The starting design is a nanobody set against a carboxymuconolactone decarboxylase family protein from Halobacteriales, with its CDR1 and CDR3 loops resting on a mostly helical surface. None of the binders here has been made or tested, so the structures and the binding outcomes are all predictions.

Target sequence: MARVPYLDGDDVPEEYGAVFERSRSGATHLFGALANDPPVLDAFVSFARVLWAECGLDEAERELVVLTVARQTHADYEWHQHVPLALDAGLSEADIRLVREGRYDDLDPRREALAGYAAAVSAATVDDALYRALAERVDDRTVVGVTMLAATYTGLARFLDALAIGPEESFVGWGLDRLGGDDDPADDPAPGDIPK

Starting binder: QVQLVESGGGMVQPGGSLRLSCAASGFNVWYSNVSWVRRAPGKGPEWVSVIRGGGGTTSYADSVEGRFTISRDNAKNTLYLQMNSLKPEDTALYYCARLYDDPWFERIYWGQGTQVTVSS

A model of the two together, with the target as the first chain:
């Protein structure tokens, strides 16, 4: 049970309500919890929009980094939220399973570098070898972007855990979309079962 | 880089048929909500049809239901619109579109469009 109420656009001053007019993202428990401090919600969403758009990664690469952090931090909420987004973005089911298992060395070299680096950012264990593996494949802007993305989602994982924020009722998890669950390919969600 | 490329438009007489294609890259059609939208001369965009990610449930605008069929091919990452019993009112520039609801804001990606002209 969450430690703060989930608020909606009717509960906040009008100048802070625009974020709740978005379709799915406006109904999330994360936004509902953040709405208990509307100026912080507004500032955080503004920052996150820029980070997401300008981190230098394509859609699949952003989701790879986010799923890696979710796995590293045991953030079930972010894992559940981002598996369908990652599939939409073109990350394969096979690669999502590798991330869930922590098998980053079985990814292609660019994705291995991204995931290995992101996991180390989350664990505070980045070393020169991990940095160089990433820096050989991306420019400095993207190194900064990946670092900020991984650090931000690590912080979100801590926020979600501290306030006991759980998944929305509309999202029913299966094997692929759960950390630590049994993974029978026959149990994977049908494409139409992913919330959208 | 998300890209949508429509093809298959052309000129056809009333009652004829056309099949439009939308080749997608940078995202996975199978898991995405993808749509056909059309813009008739002098008019704003009109939603035509959608196929939803996953189970592939479909919806159609009243003006085309029963005549048009949306489908997809996962192996080719391609969206289709089969248009039968075409009418002059179906003359428009047809776009495929992807609605991507990223975690921080909603975004729509558009193709360049393919022209369909139905004239007697």

Residues are numbered sequentially along each chain, without an antibody numbering scheme. In the binder's CDR3, Trp104 sits among the target's Phe31, Phe44, Trp52 and Tyr153, while Arg98 forms salt bridges with the target's Glu59 and Asp88. In CDR1, Tyr31 lies against the target's Leu87, and Asn28 and Ser32 hydrogen bond to the target's Asp88. Each variant changes one binder residue and is compared with the parent sequence, meaning the best design up to that point.

## Variant 1: P103E

What is the predicted effect of P103E on binding?

Result: Improvement, and a large one. In CDR3, Pro103 simply rests against the target's His82. Glu103 hydrogen bonds to both His82 and Tyr153 of the target, which seems to outweigh the cost of approaching its negatively charged Glu78. The binder also shifts, bringing its Tyr100 against the target's Leu85 and giving up some contacts elsewhere. The change is carried forward.

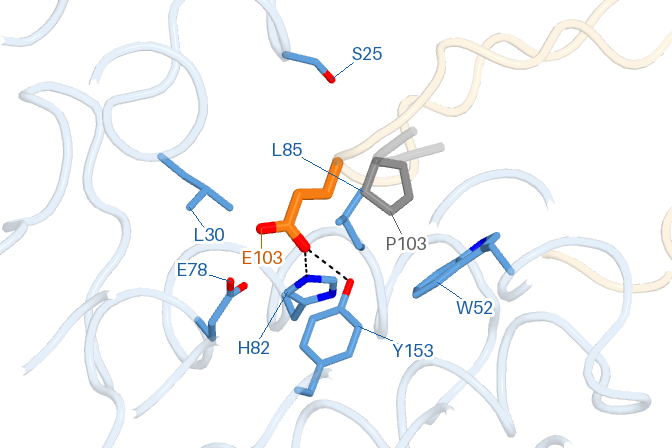
P103E, with the old side chain in gray, the new one in orange and target residues, including Glu78, His82 and Tyr153, in blue. Each close-up shows one of several predicted models, with close polar atoms joined by dashes; some don't hold up in repeat predictions, and the text doesn't count them.

## Variant 2: Y100R

Does Y100R damage the interface?

Result: No, it likely benefits binding. The binder's Tyr100 touches an acidic patch formed by the target's Glu59, Glu63 and Asp88, but has no charge to offer it. Arg100 forms salt bridges across that patch and keeps the hydrogen bond to the backbone of the target's Leu85. Matching the charge probably explains the gain, and Y100R joins P103E in the parent sequence.

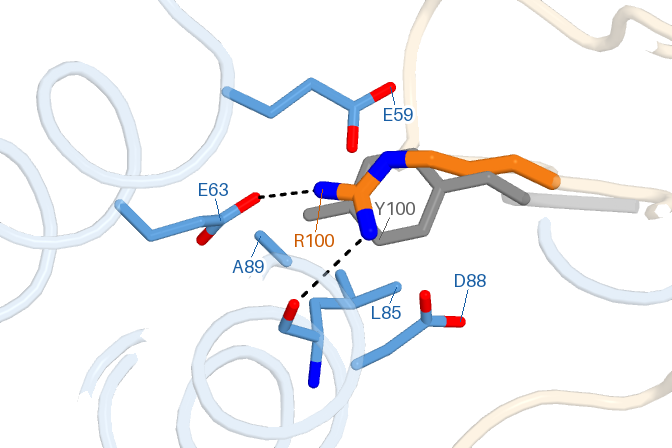
Y100R beside the target's Glu59, Glu63, Leu85 and Asp88.

## Variant 3: W104F

If the parent sequence acquires W104F, which way does binding move?

Result: Downward, most likely. The binder's Trp104 fills a largely hydrophobic pocket and hydrogen bonds to the target's Tyr153. Phe104 keeps the aromatic neighbors and makes a backbone hydrogen bond to the target's Arg49, but loses the Tyr153 bond and no longer reaches the target's Val45 or Leu156. The smaller ring appears to be a poorer fit, so tryptophan stays.

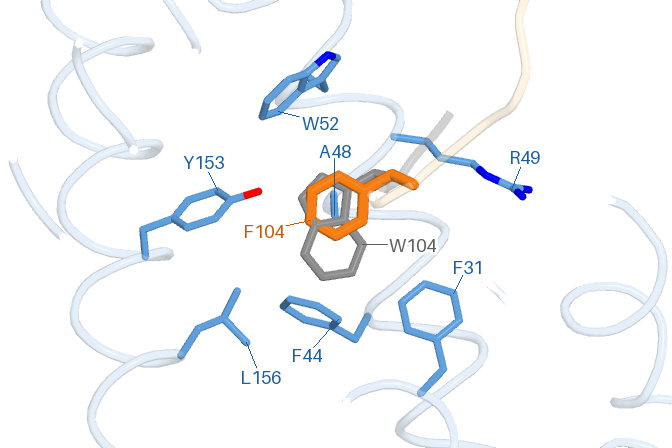
W104F among the target's Phe31, Phe44, Trp52, Tyr153 and Leu156.

## Variant 4: R100D

Would the R100D variant lose grip on the target?

Result: Yes, its predicted grip loosens greatly. This CDR3 change puts a negative charge where arginine pairs with the target's Glu59, Glu63 and Asp88. No reliable pose emerges, but repulsion from the acidic patch is the natural inference.

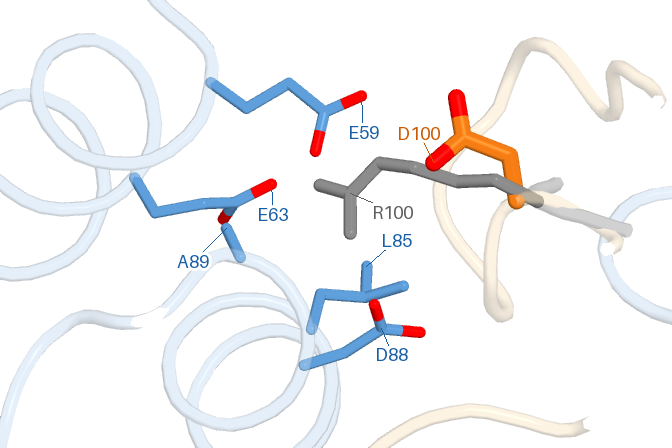
R100D laid onto the parent's pose, near the target's Glu59, Glu63 and Asp88.

## Variant 5: D101N

What verdict describes the expected effect of D101N on binding?

Result: Decline. In the parent's CDR3, Asp101 hydrogen bonds to the target's Ser25 and the backbone of its Arg24. Asn101 loses these bonds as the pose shifts, and only grazes the target's Arg22 and Leu85. The two side chains are similar in size, so the negative charge may be what suits this arginine-rich stretch.

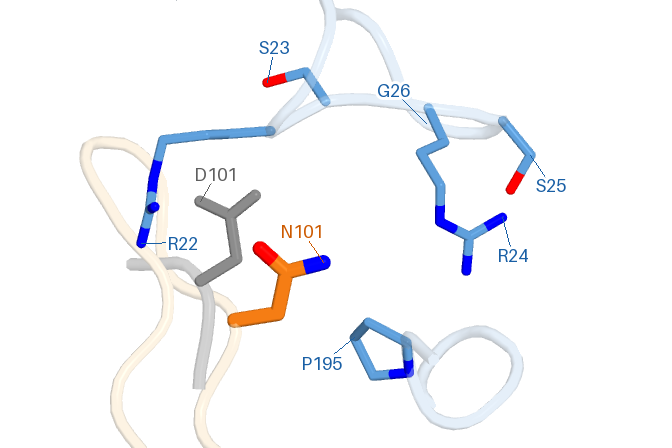
D101N alongside the target's Arg22, Ser23, Arg24 and Ser25.

## Variant 6: F105Y

Is the interface harmed by F105Y?

Result: No, binding likely holds. Either ring at this CDR3 position leans on the target's Arg49, and although the pose moves, the added hydroxyl finds no partner. With no clear gain, the parent keeps Phe105.

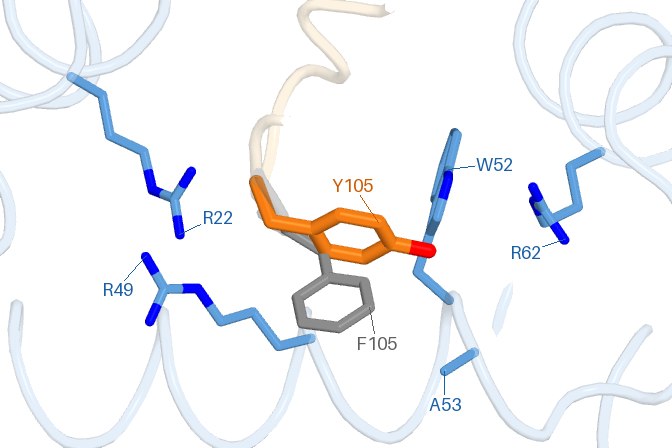
F105Y with the target's Arg22, Arg49 and Trp52.

## Variant 7: Y31N

Suppose the parent takes on Y31N: where does binding go?

Result: Sharply downward, most likely. In CDR1, Tyr31 lies against the target's Leu87 and Asp88 and hydrogen bonds to its Glu93. Asparagine is probably too short to do both jobs, though the variant has no dependable pose in which to check.

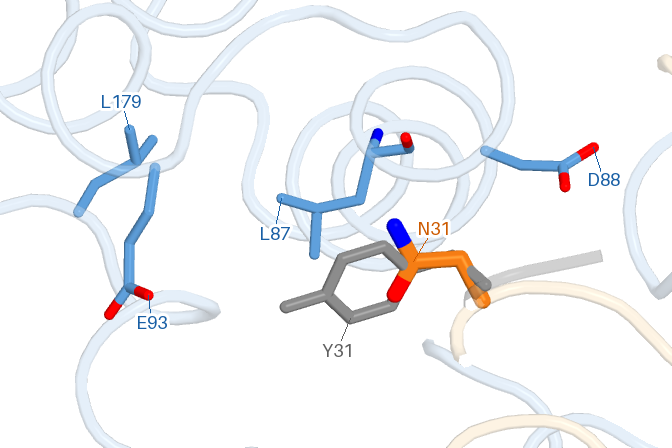
Y31N near the target's Leu87, Asp88 and Glu93.

## Variant 8: I108L

Would I108L loosen the binder's hold?

Result: Yes, its hold is predicted to be far weaker. Ile108 in CDR3 has no steady contact with the target, yet the leucine variant cannot be placed with confidence. The contacts do not explain this. One possibility is that isoleucine helps support the loop's shape.

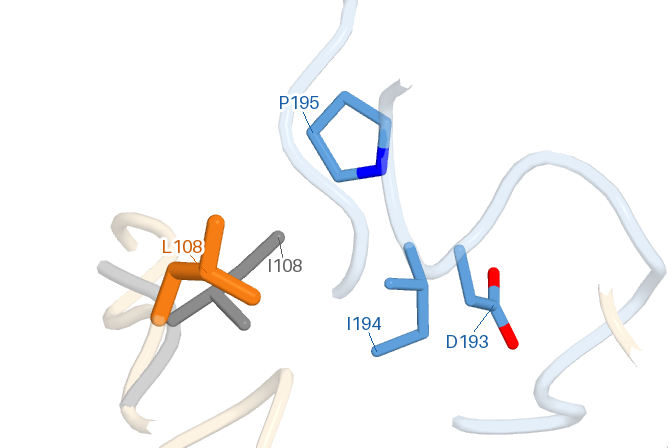
I108L laid onto the parent's pose, with the target's Asp193, Ile194 and Pro195.

## Variant 9: E103P

What is E103P predicted to do to binding?

Result: Decline, by a wide margin. Restoring proline removes the side chain that hydrogen bonds to the target's His82 and Tyr153, and no trustworthy pose remains. This agrees with the first variant and suggests that the binder's Glu103 still matters with Arg100 in place.

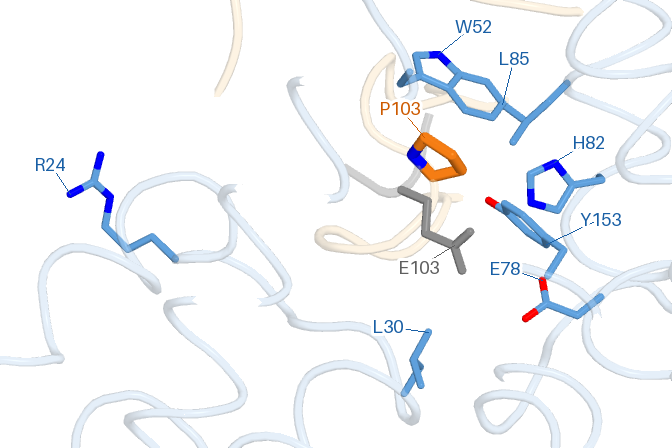
E103P beside the target's Glu78, His82 and Tyr153.

## Variant 10: W104L

Does W104L hurt the interface?

Result: Yes, binding likely suffers badly. Leucine is hydrophobic, but it has neither tryptophan's broad ring nor a group that can hydrogen bond to the target's Tyr153. The variant's placement is uncertain, so an underfilled pocket is only an inference, though it fits the milder loss with phenylalanine.

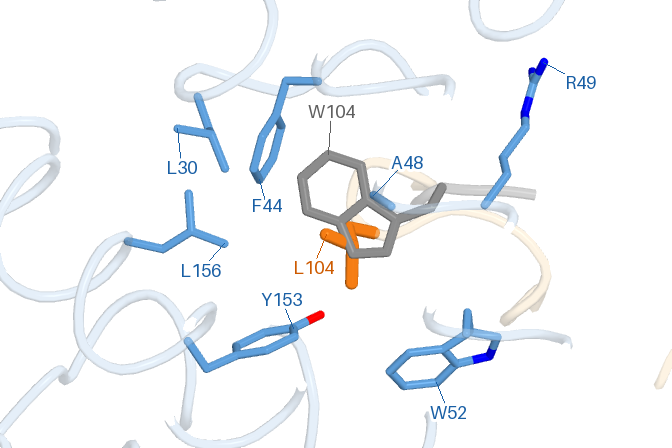
W104L among the target's Phe44, Trp52, Tyr153 and Leu156.

## Variant 11: I108T

With I108T in the parent sequence, which direction does binding take?

Result: Steeply downward, most likely. Threonine branches close to the backbone as isoleucine does, but is smaller and polar, and it too yields no convincing pose. Target contacts again offer no explanation. Neither leucine's hydrophobicity nor threonine's branching seems enough to replace the binder's Ile108.

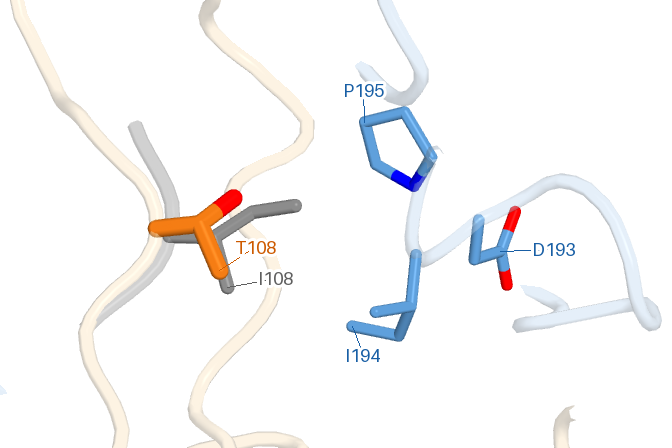
I108T laid onto the parent's pose, with the target's Asp193, Ile194 and Pro195.

## Variant 12: R98Y

If the R98Y variant were made, would it lose grip?

Result: Yes, its grip is expected to loosen a great deal. At the base of CDR3, Arg98 forms salt bridges with the target's Glu59 and Asp88. Neutral tyrosine cannot replace them, which may be why the variant finds no well-defined pose.

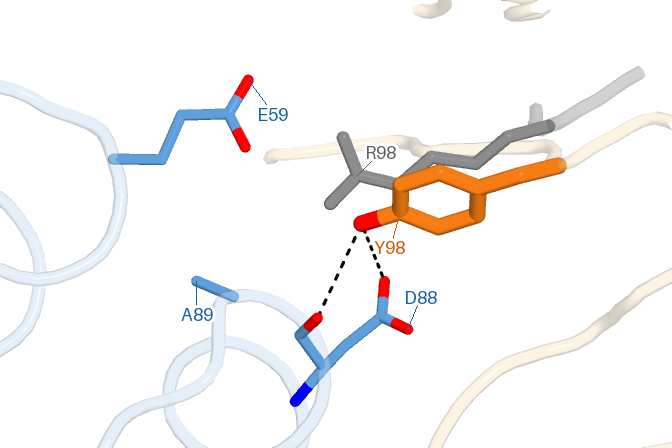
R98Y near the target's Glu59, Asp88 and Ala89.

## Variant 13: V50S

Which word sums up the predicted effect of V50S on binding?

Result: Improvement. Neither valine nor serine at this CDR2 position makes steady contact with the target, so the effect is presumably indirect. As the pose shifts, the binder's Tyr31 settles against the target's Trp174 and its Glu103 against the target's Tyr153, while its Glu106 leaves the target's Arg22. A smaller, polar side chain may let the loops seat differently. V50S is carried forward with P103E/Y100R.

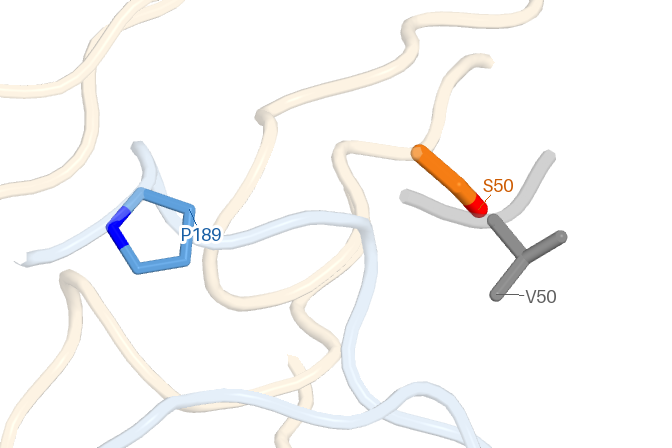
V50S shown with the target's Pro189.

## Variant 14: F27T

Does F27T do the interface any damage?

Result: Yes, binding likely suffers severely. In CDR1, Phe27 only brushes the target's Asp88, Ala89 and Gly90, whereas Thr27 hydrogen bonds to the side chain and backbone of that aspartate. These added bonds do not account for a loss. The phenyl ring may brace CDR1 from within, a role threonine would fill poorly.

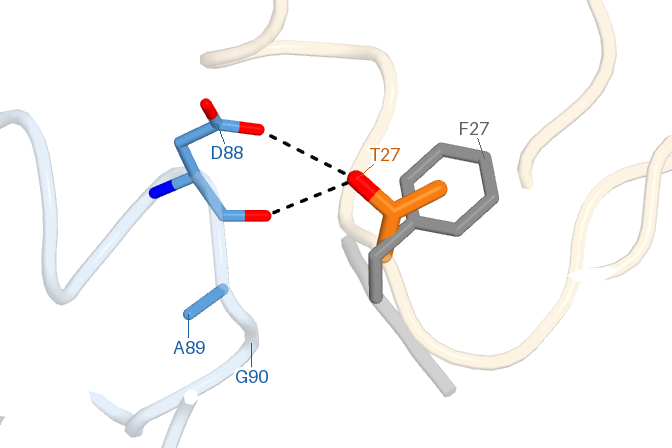
F27T next to the target's Asp88, Ala89 and Gly90.

## Variant 15: Y31L

If the parent picks up Y31L, how does binding move?

Result: Far downward, most likely. The binder's Leu31 still touches the target's Leu87 and also meets its Asp88, but tyrosine's contact with Trp174 and hydrogen bond to Glu93 are gone. The pose shifts, and the binder's Arg100 and Glu103 lose packing, though some contacts form elsewhere. Together with Y31N, this suggests that the site favors a long aromatic side chain with a polar tip.

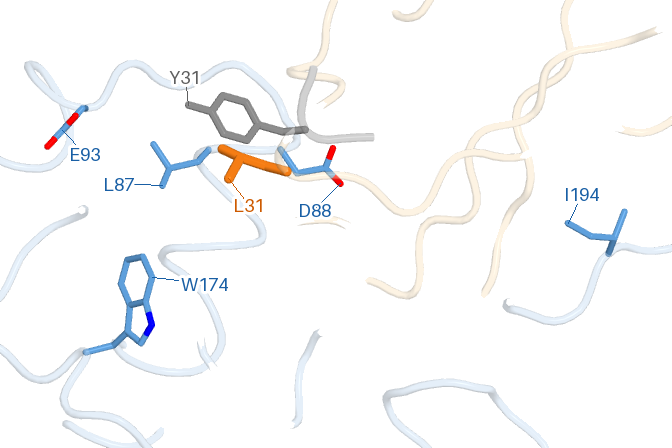
Y31L with the target's Leu87, Asp88, Glu93 and Trp174.

## Variant 16: W104F with Ser50

Would W104F cost the binder grip now that the parent carries Ser50?

Result: Yes, the predicted grip loosens again. The binder's Phe104 keeps contact with the target's Phe31, Phe44 and Ala48, along with a backbone hydrogen bond to Arg49. It loses packing against the target's Arg49, Trp52 and Leu156, and the bond to Tyr153. Tryptophan is preferred in both backgrounds.

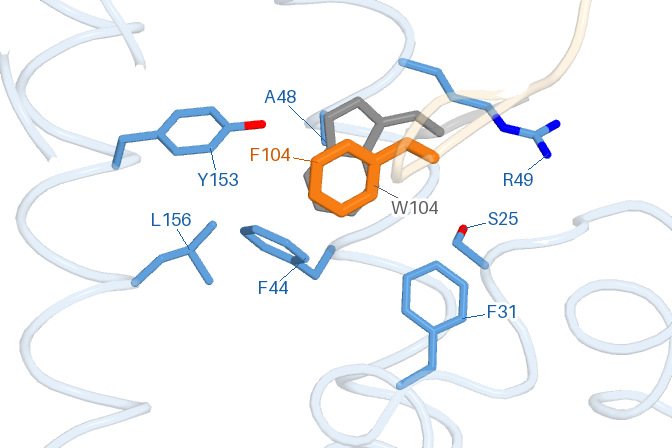
W104F among the target's Phe31, Phe44, Ala48, Arg49 and Tyr153.

## Variant 17: N28R

What is the expected consequence of N28R for binding?

Result: Decline. This CDR1 position bonds backbone to backbone with the target's Asp88, and Arg28 keeps that bond while adding contact with the target's Gly90. The contacts leave the decline unexplained, though asparagine may better suit the loop's shape. The parent keeps Asn28.

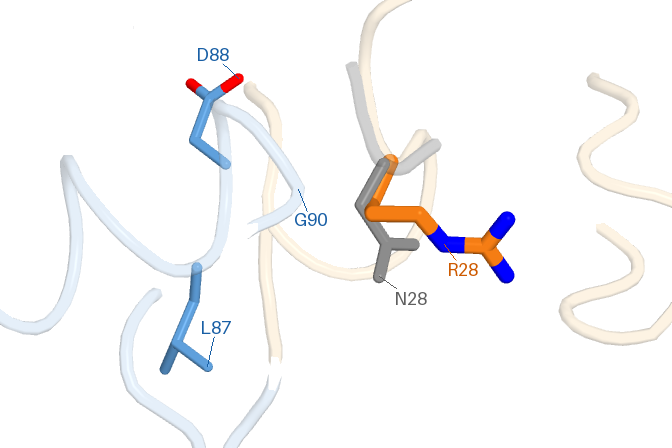
N28R beside the target's Leu87, Asp88 and Gly90.

## What this target wants

The best design carries V50S/Y100R/P103E. It is predicted to bind far better than the starting design, and its interface is modeled with confidence.

Final binder: QVQLVESGGGMVQPGGSLRLSCAASGFNVWYSNVSWVRRAPGKGPEWVSSIRGGGGTTSYADSVEGRFTISRDNAKNTLYLQMNSLKPEDTALYYCARLRDDEWFERIYWGQGTQVTVSS

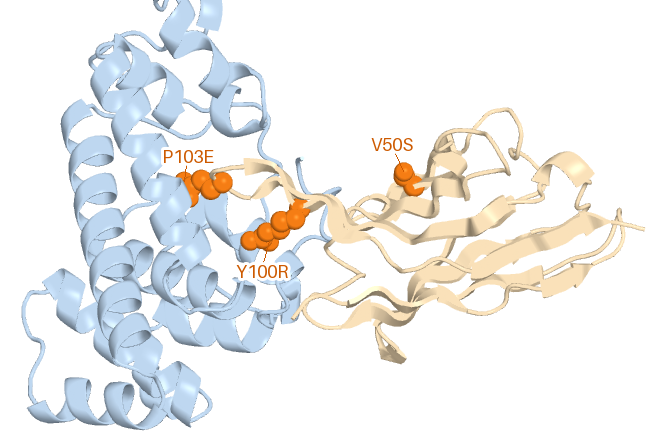
The whole final complex, with the target in pale blue, the binder in pale orange and the side chains changed by V50S/Y100R/P103E as orange spheres.

The predictions favor a CDR3 that matches each part of the site. Arginines at binder positions 98 and 100 complement the acidic patch of the target's Glu59, Glu63 and Asp88. Glutamate at 103 hydrogen bonds to the target's His82 and Tyr153, aspartate at 101 suits the stretch around its Arg24, and tryptophan at 104 fills its hydrophobic pocket. Position 105 accepts phenylalanine or tyrosine. Outside CDR3, the predictions favor tyrosine at 31, reaching the target's Leu87, Glu93 and Trp174, and serine over valine at 50.

They argue against removing or reversing those CDR3 charges, and against shrinking the binder's Tyr31 or Trp104. They also favor keeping its Phe27, Asn28 and Ile108, where every replacement tried fares worse even though the original side chains make little or no contact with the target.